Substitutions in a minibinder directed at an RNase H type-1 domain-containing protein

Target sequence: MALVRHCTLYFDGACEPVNPGGVGTYGFVIYEEDSVIHRQGGIACEPGPNCTNNVAEYTGLINGLRWILNHPKLGCDWLLVIGDSQLVIRHVLGRYRVRSERLKPLYDGVVEILRDLRSRVEVKFRWVRRELNEEADELTKEAYVKYMDEHPEAVEKFRNYFATEDQLKTLTSLGVKIYRYMGRFEAERLIKRLGG

Starting binder sequence: DLGGLDSAFLEAVNKVAKEQYEENKSAMIDFLKEDIKNNPKVTKEDVEELKEFYEENEQYLTKKQRAEVEKYIKELEKKAKQ

Co-folded model of the target and the binder:
């Protein structure tokens, strides 16, 4: 009798400092049992009108699933896929029809990967609130900061959309971790939610 | 002035933003209709997930839609207690 191997994939995506239009980033973390075996973040889409947080979320999911598909020696018998995007999770569970022409090819890509993966892995999906997806989220922020550090023309392009000094000061007083080029709208959202 | 973003870029972004808002709204409505209608075993955790999803997305709904969703949430809360 072989041990049943449980793996977990956390994925996330973001589009900053504006959504749509900003830098699309993804992150994913893969666990075998309780140990991290892989973590990865990167660029989902360059700044542009069609770069959105939902595209980035899908990119994280696709890249995470593809990594597992391409590492069959990992030997997962069961895979739990976790994200904080209600839209993406509901799409892949088949509980919501994909209406977006932008997202349909990404959804189809997930279906194709899952078809191949499910020949050897039991795959289940779960939504979690954002606070339970911090590791994948942090990878998106790391990729975002790296991109903006490397692209001064993007920093100039978005110069009026970064958090103000007052917003950053308020977030720091609330104990929130801030990062370089943090978006004005993200700062506003966090202040409203936490400092109310 | 919006920094280095020109009017063509902003017009394209606004079009995509509207599409995303409608998509998020549609997903919320479909989720409520599918999960309430077709889920005979509603748990307390299902209700909490739905409430969080609603709270994150209620800004995309009309007043009439919000009332409809809140009614369905109350129905699910009763079902989960049974």
């Amino acid at each position: 009798m072989a041990l049943v191997r449980h793996c977990t994939l956390y994925f996330d995506g973001a589009c900053e400092p504006v959504n749509p239009g900003g830098v699309g980033t993804y992150g994913f973390v893969i666990y075998e049992e309780d140990s991290v075996i892989h973590r990865q973040g990167g660029i989902a889409c360059e700044p542009g009108p069609n770069c959105t947080n939902n595209v980035a979320e899908y990119t994280g999911l696709i890249n995470g699933l593809r990594w597992i598909l391409n590492h069959p020696k990992l030997g997962c018998d069961w895979l739990l896929v976790i994200g904080d995007s209600q839209l993406v999770i509901r799409h892949v569970l088949g509980r919501y029809r994909v209406r977006s022409e932008r997202l349909k090819p990404l959804y189809d890509g997930v279906v194709e990967i899952l078809r191949d993966l499910r020949s050897r892995v039991e795959v289940k999906f779960r939504w979690v609130r954002r606070e339970l997806n911090e590791e994948a989220d942090e990878l998106t922020k790391e990729a975002y900061v790296k991109y903006m550090d490397e692209h001064p023309e993007a920093v100039e392009k978005f110069r009026n959309y970064f958090a103000t000094e007052d917003q950053l000061k308020t977030l720091t007083s609330l104990g929130v971790k801030i990062y370089r080029y943090m978006g004005r709208f993200e700062a506003e959202r966090l202040i409203k939610r936490l400092g109310g | 002035d919006l920094g280095g973003l020109d009017s063509a870029f902003l017009e394209a972004v606004n079009k995509v933003a509207k599409e995303q808002y409608e998509e998020n709204k549609s997903a919320m409505i479909d989720f409520l209709k599918e999960d309430i209608k077709n889920n005979p075993k509603v748990t307390k955790e299902d209700v909490e997930e739905l409430k969080e999803f609603y709270e994150e997305n209620e800004q995309y709904l009309t007043k009439k839609q919000r009332a409809e969703v809140e009614k369905y949430i109350k129905e699910l809360e009763k079902k989960a207690k049974q």

The target was an RNase H type-1 domain-containing protein from Thermoproteaceae, and the binder had 82 residues. All structures were models of the two in complex, and every binding outcome is a prediction from those models rather than a measurement.

At the start, the binder's first helix lay along the target loops bearing Pro20, Gly21, Gly48 and Pro49, and continued past Asn54 and Leu87 to Tyr96. The binder's N-terminal loop rested against target Lys157, Phe158 and Tyr161, and its second helix faced target Gln86, Trp127 and Arg129. Target Arg90, Arg95, Arg99 and Arg102 bordered the site. Each design was made from the best one so far, called the parent, and compared with it. Substitutions always refer to the binder.

(1) The substitution evaluated was E23R, and the resulting design was predicted to bind more loosely than the parent. Glu23, in the first helix, had packed against target Leu87 and hydrogen-bonded through its backbone to target Tyr96. With arginine, the complex could not be modeled reliably, so its contacts are unknown. A positive charge may have been unwelcome so near target Arg99 and Arg102.

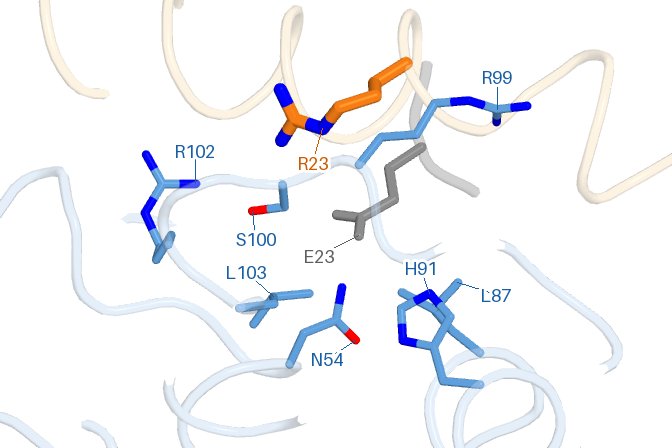
E23R near target Leu87, Arg99 and Arg102, with the old side chain in gray, the new one in orange and target residues in blue. Only one of the repeated predictions is pictured each time, with dashes for its possible hydrogen bonds; the text counts only contacts that most of the models share.

(2) Our calculations indicated that G4M with F9M was about neutral toward complex formation. Position 4, in the N-terminal loop, only grazed the target as either glycine or methionine. Phe9, in the first helix, had packed against target Gly21, Gly48, Pro49 and Lys157, whereas Met9 retained only Pro49. Binder Val16 also lost contact with target Arg102. A flexible nonpolar side chain apparently sufficed at position 9, at least alongside Met4, but the pair was not kept.

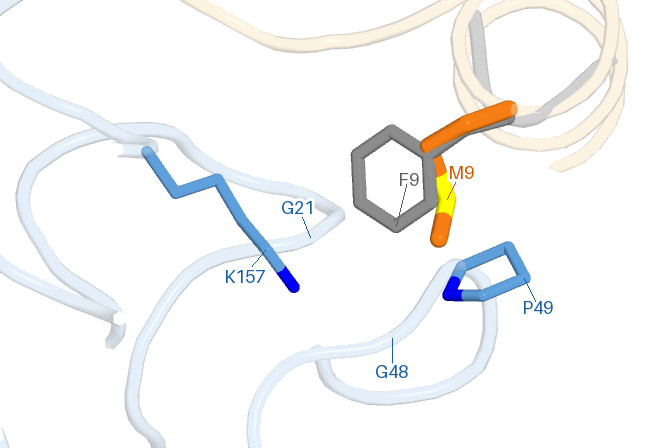
F9M beside target Gly21, Gly48, Pro49 and Lys157.

(3) Predicted binding after D1F was essentially unchanged. Asp1, at the tip of the N-terminal loop, had made only marginal contact with target Arg159, and Phe1 packed against target Asn160 instead. A ring resting on a polar residue at a probably mobile chain end may bury little surface. The parent was retained.

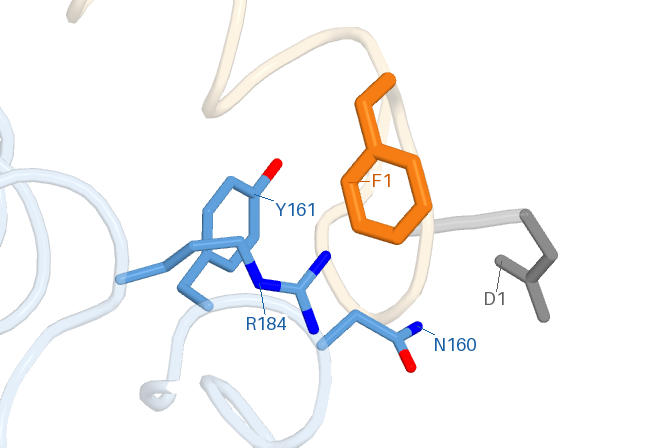
D1F near target Asn160 and Tyr161, with the old binder superimposed on the new pose.

(4) D35E likely left complex formation unaffected, according to the models. Asp35, late in the first helix, had no persistent contact with the target, while the longer glutamate reached target Arg95 and formed a salt bridge. Exposed ion pairs compete with water and restrict flexible side chains, which could explain the lack of benefit. Asp35 stayed.

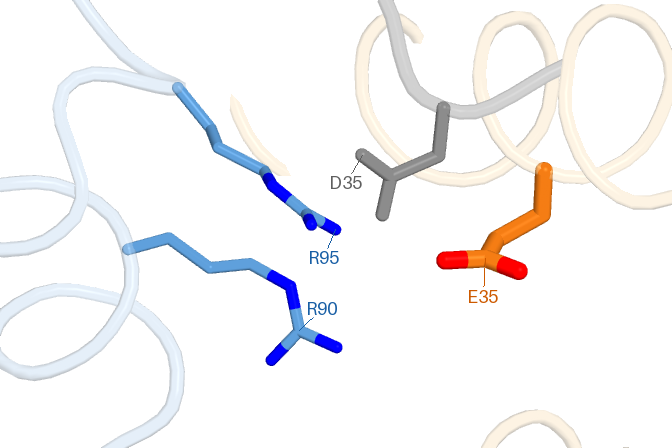
D35E near target Arg90 and Arg95.

(5) With V16F and Q20L together, predicted binding went down. In the first helix, Val16 had packed against target Pro20, Pro49 and Arg102, and Gln20 had rested on target Thr52 while hydrogen-bonding to target Asn54. The new design gave no dependable pose. Phenylalanine may have been too bulky for the space beside the prolines, and leucine cannot make a side-chain hydrogen bond, but the two effects could not be separated.

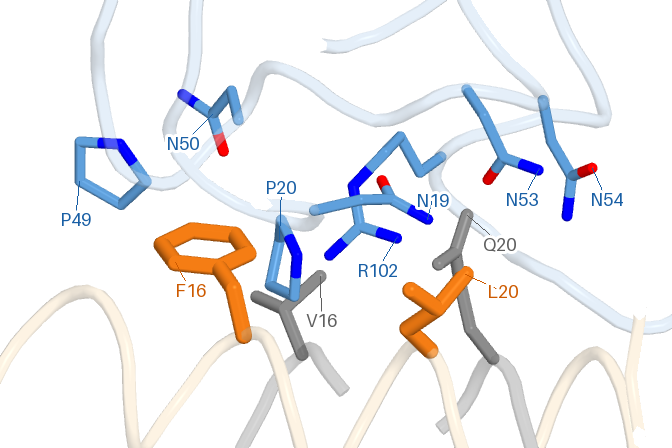
V16F and Q20L near target Pro20, Pro49, Asn54 and Arg102.

(6) Benchmarked against the parent, the design with N24Y and E52Y ranked higher for predicted binding. Asn24, in the first helix, had only brushed target Asn54 and Leu87. Tyr24 hydrogen-bonded to the former and packed against the latter, suiting a patch that is part polar and part nonpolar. In the second helix, Tyr52 packed against target Trp127 and Arg129 as Glu52 had, but offered a broad aromatic face to the indole and guanidinium groups. Binder Glu23 also gained packing against target Arg99 and hydrogen bonds to the target backbone at Arg99 and Ser100. Neither tyrosine was tested alone, and both were carried forward.

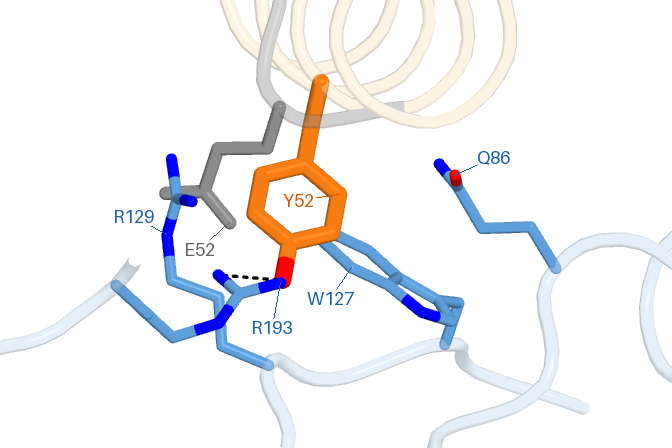
E52Y beside target Trp127 and Arg129.

(7) The substitution under evaluation was F9W, and the design was predicted to bind about as tightly as the parent. Tryptophan preserved the packing of Phe9 against target Gly21 and Pro49, and touched target Phe158 in place of Gly48 and Lys157. Binder Asp1 gained a hydrogen bond to target Asn160. The larger ring seemed to trade one patch of surface for another, and Phe9 was retained.

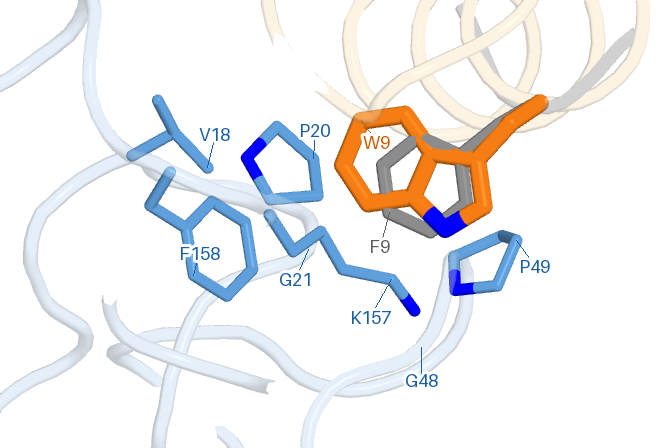
F9W among target Gly21, Gly48, Pro49, Lys157 and Phe158.

(8) Our calculations indicated that L50D strongly favored complex formation. Leu50, in the second helix, had made no lasting contact with the target, whereas Asp50 formed a salt bridge with target Arg90. Binder Phe31 also gained packing against target Gln86 and Leu87, although binder Glu23 lost its recently acquired contacts with target Arg99 and Ser100. Placing a carboxylate beside the arginine probably helped seat this part of the binder against the target helix carrying Gln86, Leu87 and Arg90. This design became the parent.

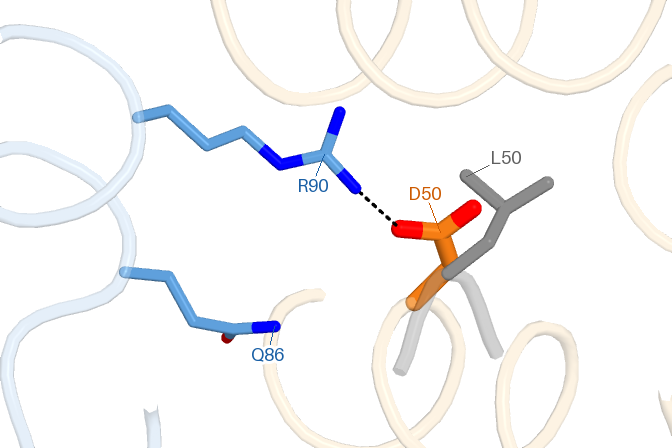
L50D near target Gln86 and Arg90.

(9) Predicted binding after F9R was sharply reduced. In this parent, Phe9 packed against target Gly21, Gly48, Pro49, Lys157 and Phe158, but Arg9 held no stable contact. Binder Leu5 also came away from target Lys157, Phe158 and Tyr161, while the backbone of binder Ala27 gained a hydrogen bond to target Tyr96. Since methionine and tryptophan had been tolerated, the patch appeared to need nonpolar bulk, which also supported the neighboring N-terminal loop.

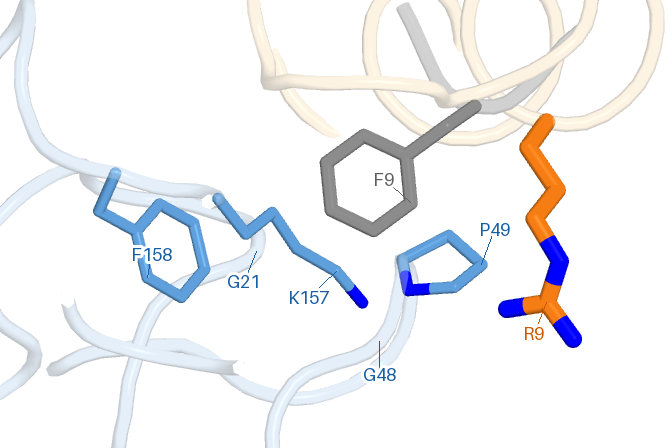
F9R near target Gly21, Pro49, Lys157 and Phe158.

(10) E49L with F53N likely disfavored complex formation, and the predicted loss was large. Both positions lay in the second helix. Glu49 had packed against target Trp127 and made a backbone hydrogen bond to target Gln86. Leu49 lost that bond and packed against target Trp127 and Val128. Asn53 still touched target Gln86, as Phe53 had, and added a hydrogen bond to it. Elsewhere, binder Tyr52 gained contacts with target Glu131, and binder Asp30 stopped packing against target Tyr96. The contacts did not readily explain so large a drop. Losing an acid near a basic surface, losing an aromatic ring, or both may have contributed.

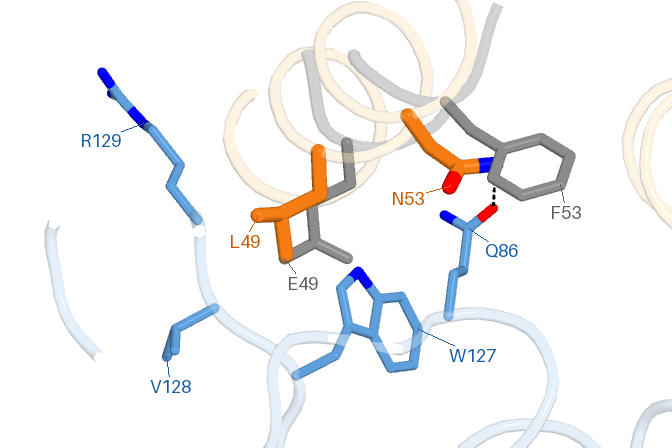
E49L and F53N near target Gln86, Trp127 and Val128.

(11) With E34L, predicted binding fell. Position 34, in the first helix, lay at the edge of contact with target Arg95 both before and after. Neighboring binder Asp35, which by now paired with target Arg90 and Arg95, lost its bridge to Arg95, while the bond from the binder Ala27 backbone to target Tyr96 appeared again. Glu34 may have contributed longer-range attraction to this basic region, which leucine could not supply.

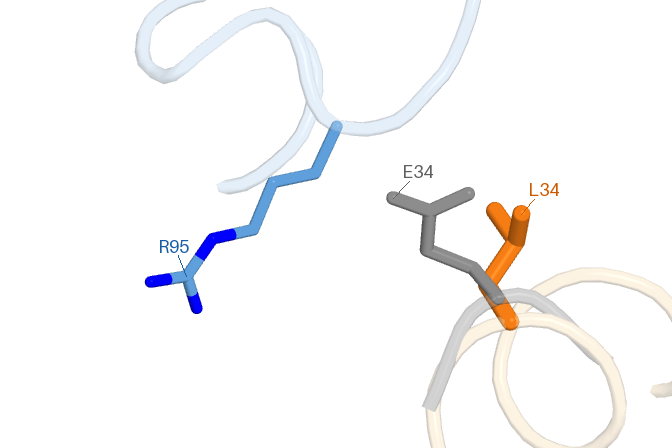
E34L near target Arg95.

(12) Set against the parent, the design with F9A and Q20K ranked far lower for predicted binding. Ala9 kept none of the packing of Phe9, and binder Leu5 lost target Phe158 and Tyr161. Lys20 hydrogen-bonded to target Asn53, giving up the contacts of Gln20 with target Thr52 and Asn54. Binder Tyr24 meanwhile lost a hydrogen bond that it had made to target Asn53 in the parent. The vacated nonpolar patch recalled F9R, but the added positive charge could also have been responsible.

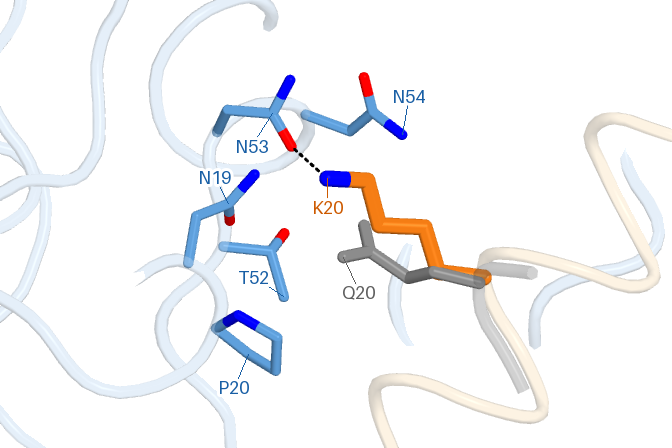
Q20K near target Thr52, Asn53 and Asn54.

(13) Here it was E19K that was evaluated, and the design was predicted to bind far more loosely than the parent. Glu19, in the first helix, had formed a salt bridge with target Arg102, whereas Lys19 found no steady partner. The disturbance spread: binder Gln20 lost its bond to target Asn54, binder Phe31 its packing against target Gln86, and binder Asp35 its bridge to target Arg90. The binder Ala27 backbone again bonded to target Tyr96. Exchanging attraction for repulsion at Arg102 plausibly unsettled much of the helix.

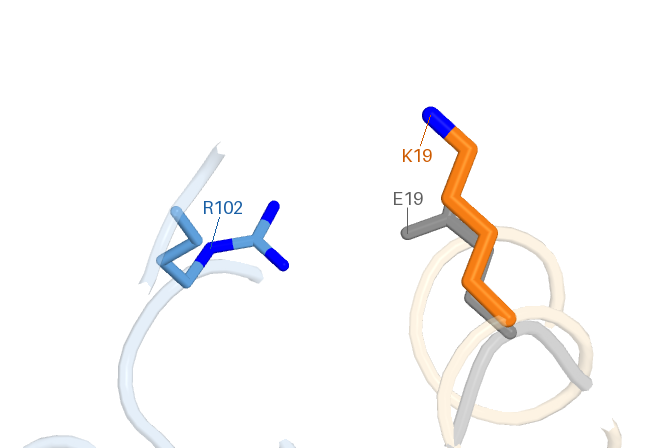
E19K near target Arg102.

(14) Our calculations indicated that Q65E was roughly neutral toward complex formation. Position 65, in the third helix, had no consistent target contact with either residue. Hydrogen bonds appeared from the backbones of binder Glu23 and Ala27 to target Tyr96, and from binder Ser26 to target Arg99, without a net benefit. Negative charge this far from the interface seemed to matter little, and it was not kept.

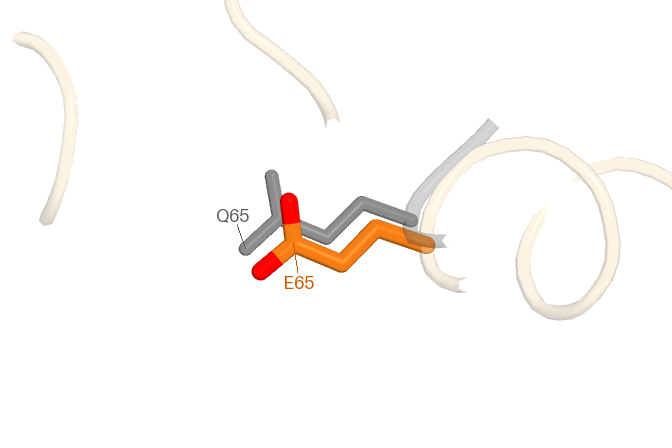
Q65E, with no target residue close enough to be drawn.

(15) Predicted binding after Q20R with D35H was greatly reduced. Like lysine before it, Arg20 bonded to target Asn53 and abandoned target Thr52 and Asn54. His35 lost the salt bridges of Asp35 to target Arg90 and Arg95, remaining only in slight contact with the latter. Binder Tyr24 exchanged its bond to target Asn53 for packing against target Leu87, and binder Phe31 lost target Gln86 and Leu87. Both substitutions made the binder less negative opposite an arginine-rich surface, though neither could be blamed individually.

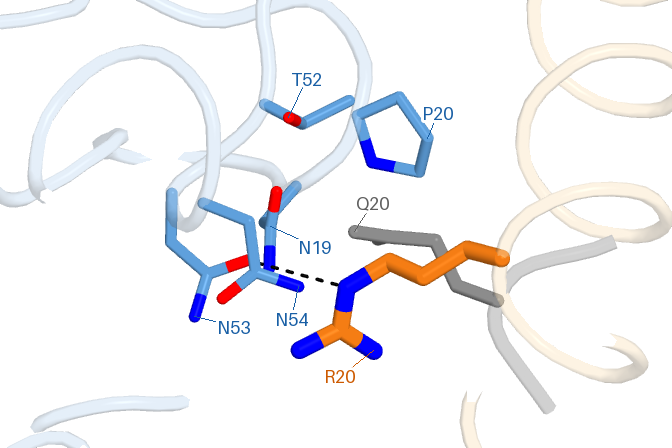
Q20R near target Thr52, Asn53 and Asn54.

(16) G3D was predicted to leave complex formation largely unaffected. In the N-terminal loop, the backbone hydrogen bond from position 3 moved from target Arg159 to target Asn160, and the new carboxylate formed no salt bridge. Binder Glu23 gained packing against target Tyr96, and binder Asp35 lost its bridge to target Arg95. That loss had also accompanied E34L, so it probably did not explain the earlier drop by itself. Gly3 was retained.

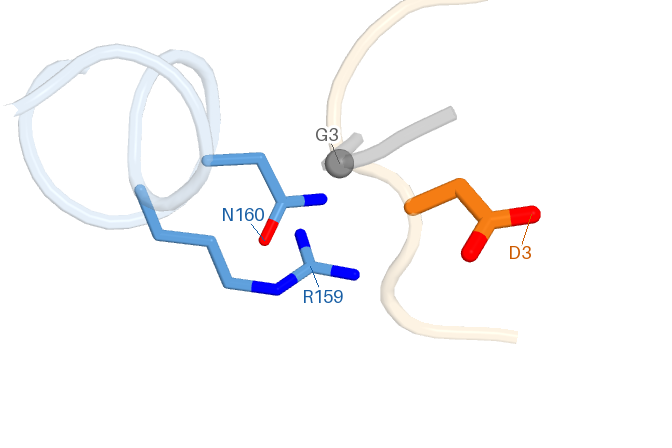
G3D near target Arg159 and Asn160.

(17) With L10F, predicted binding stayed about where it was. Leucine and phenylalanine at this first-helix position both only skimmed target Tyr161. A backbone-to-backbone hydrogen bond appeared between binder Gly4 and target Lys157, and binder Glu23 packed against target Tyr96. Position 10 seemed too peripheral to profit from a ring, and the parent stood.

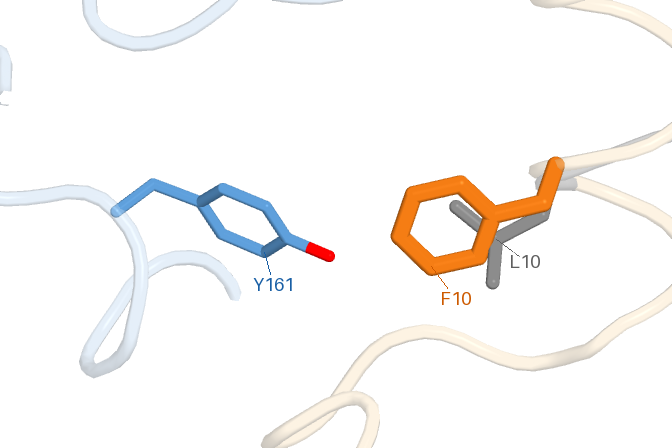
L10F near target Tyr161.

(18) Compared with the parent, the D30G design ranked higher for predicted binding. Asp30, in the first helix, had packed against target Tyr96 and formed a salt bridge with target Arg99, while Gly30 was scarcely in contact with Tyr96. The binder Ala27 backbone gained its hydrogen bond to target Tyr96, and binder Tyr52 lost packing against target Arg193. Removing the side chain may have let the helix settle closer to Tyr96. However, the Ala27 bond had also appeared in neutral and poorer designs, and glycine usually destabilizes helices, so the contacts left the gain largely unexplained. D30G was kept.

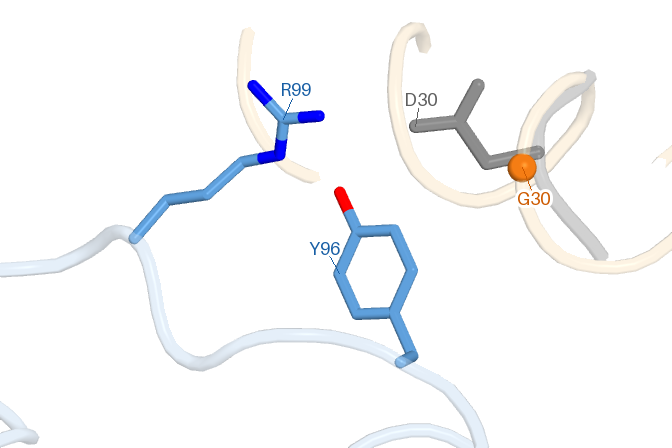
D30G near target Tyr96 and Arg99.

The best design overall carried N24Y, D30G, L50D and E52Y. It ranked far above the starting binder for predicted binding, and its interface was modeled with confidence.

Final binder sequence: DLGGLDSAFLEAVNKVAKEQYEEYKSAMIGFLKEDIKNNPKVTKEDVEEDKYFYEENEQYLTKKQRAEVEKYIKELEKKAKQ

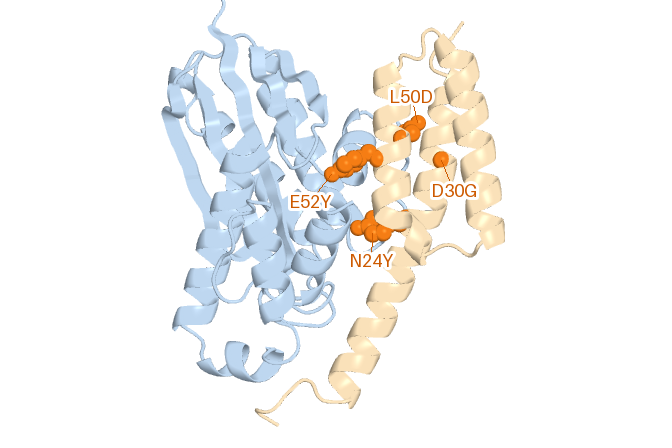
The whole final complex, with the target in pale blue, the binder in pale orange and the side chains that differ from the start as orange spheres.

Taken together, the predictions favored a binder with a nonpolar anchor near its N-terminus and acids facing the target's arginines. The anchor was a large hydrophobic side chain at binder position 9, covering the target patch around Gly21 and Pro49. Phenylalanine and tryptophan served, as did methionine in a paired design. Binder Leu5, Ala12, Val13, Val16 and Ala17 extended this nonpolar face. The best-supported acids were binder Glu19, opposite target Arg102, and binder Asp50, opposite target Arg90. Binder Glu23 and Glu34 were also preferred to their replacements, and binder Asp35 bridged target Arg90 and Arg95 in the final model.

Evidence from paired substitutions favored keeping binder Gln20 and Tyr24 as hydrogen-bonding partners for the target's Asn53–Asn54 region, and binder Glu49, Tyr52 and Phe53 against the target surface formed by Gln86, Trp127 and Arg129. In the final model, binder Phe31 packed among target Gln86, Leu87, Arg90 and Tyr96. Nearby, glycine was preferred to aspartate at binder position 30, so not every salt bridge was worth keeping.

The predictions argued against positive charge at binder positions 9, 19 and 23 and, less directly, against shrinking position 9 or replacing Gln20. Changes at peripheral positions 1, 3, 4, 10 and 65 offered no predicted advantage.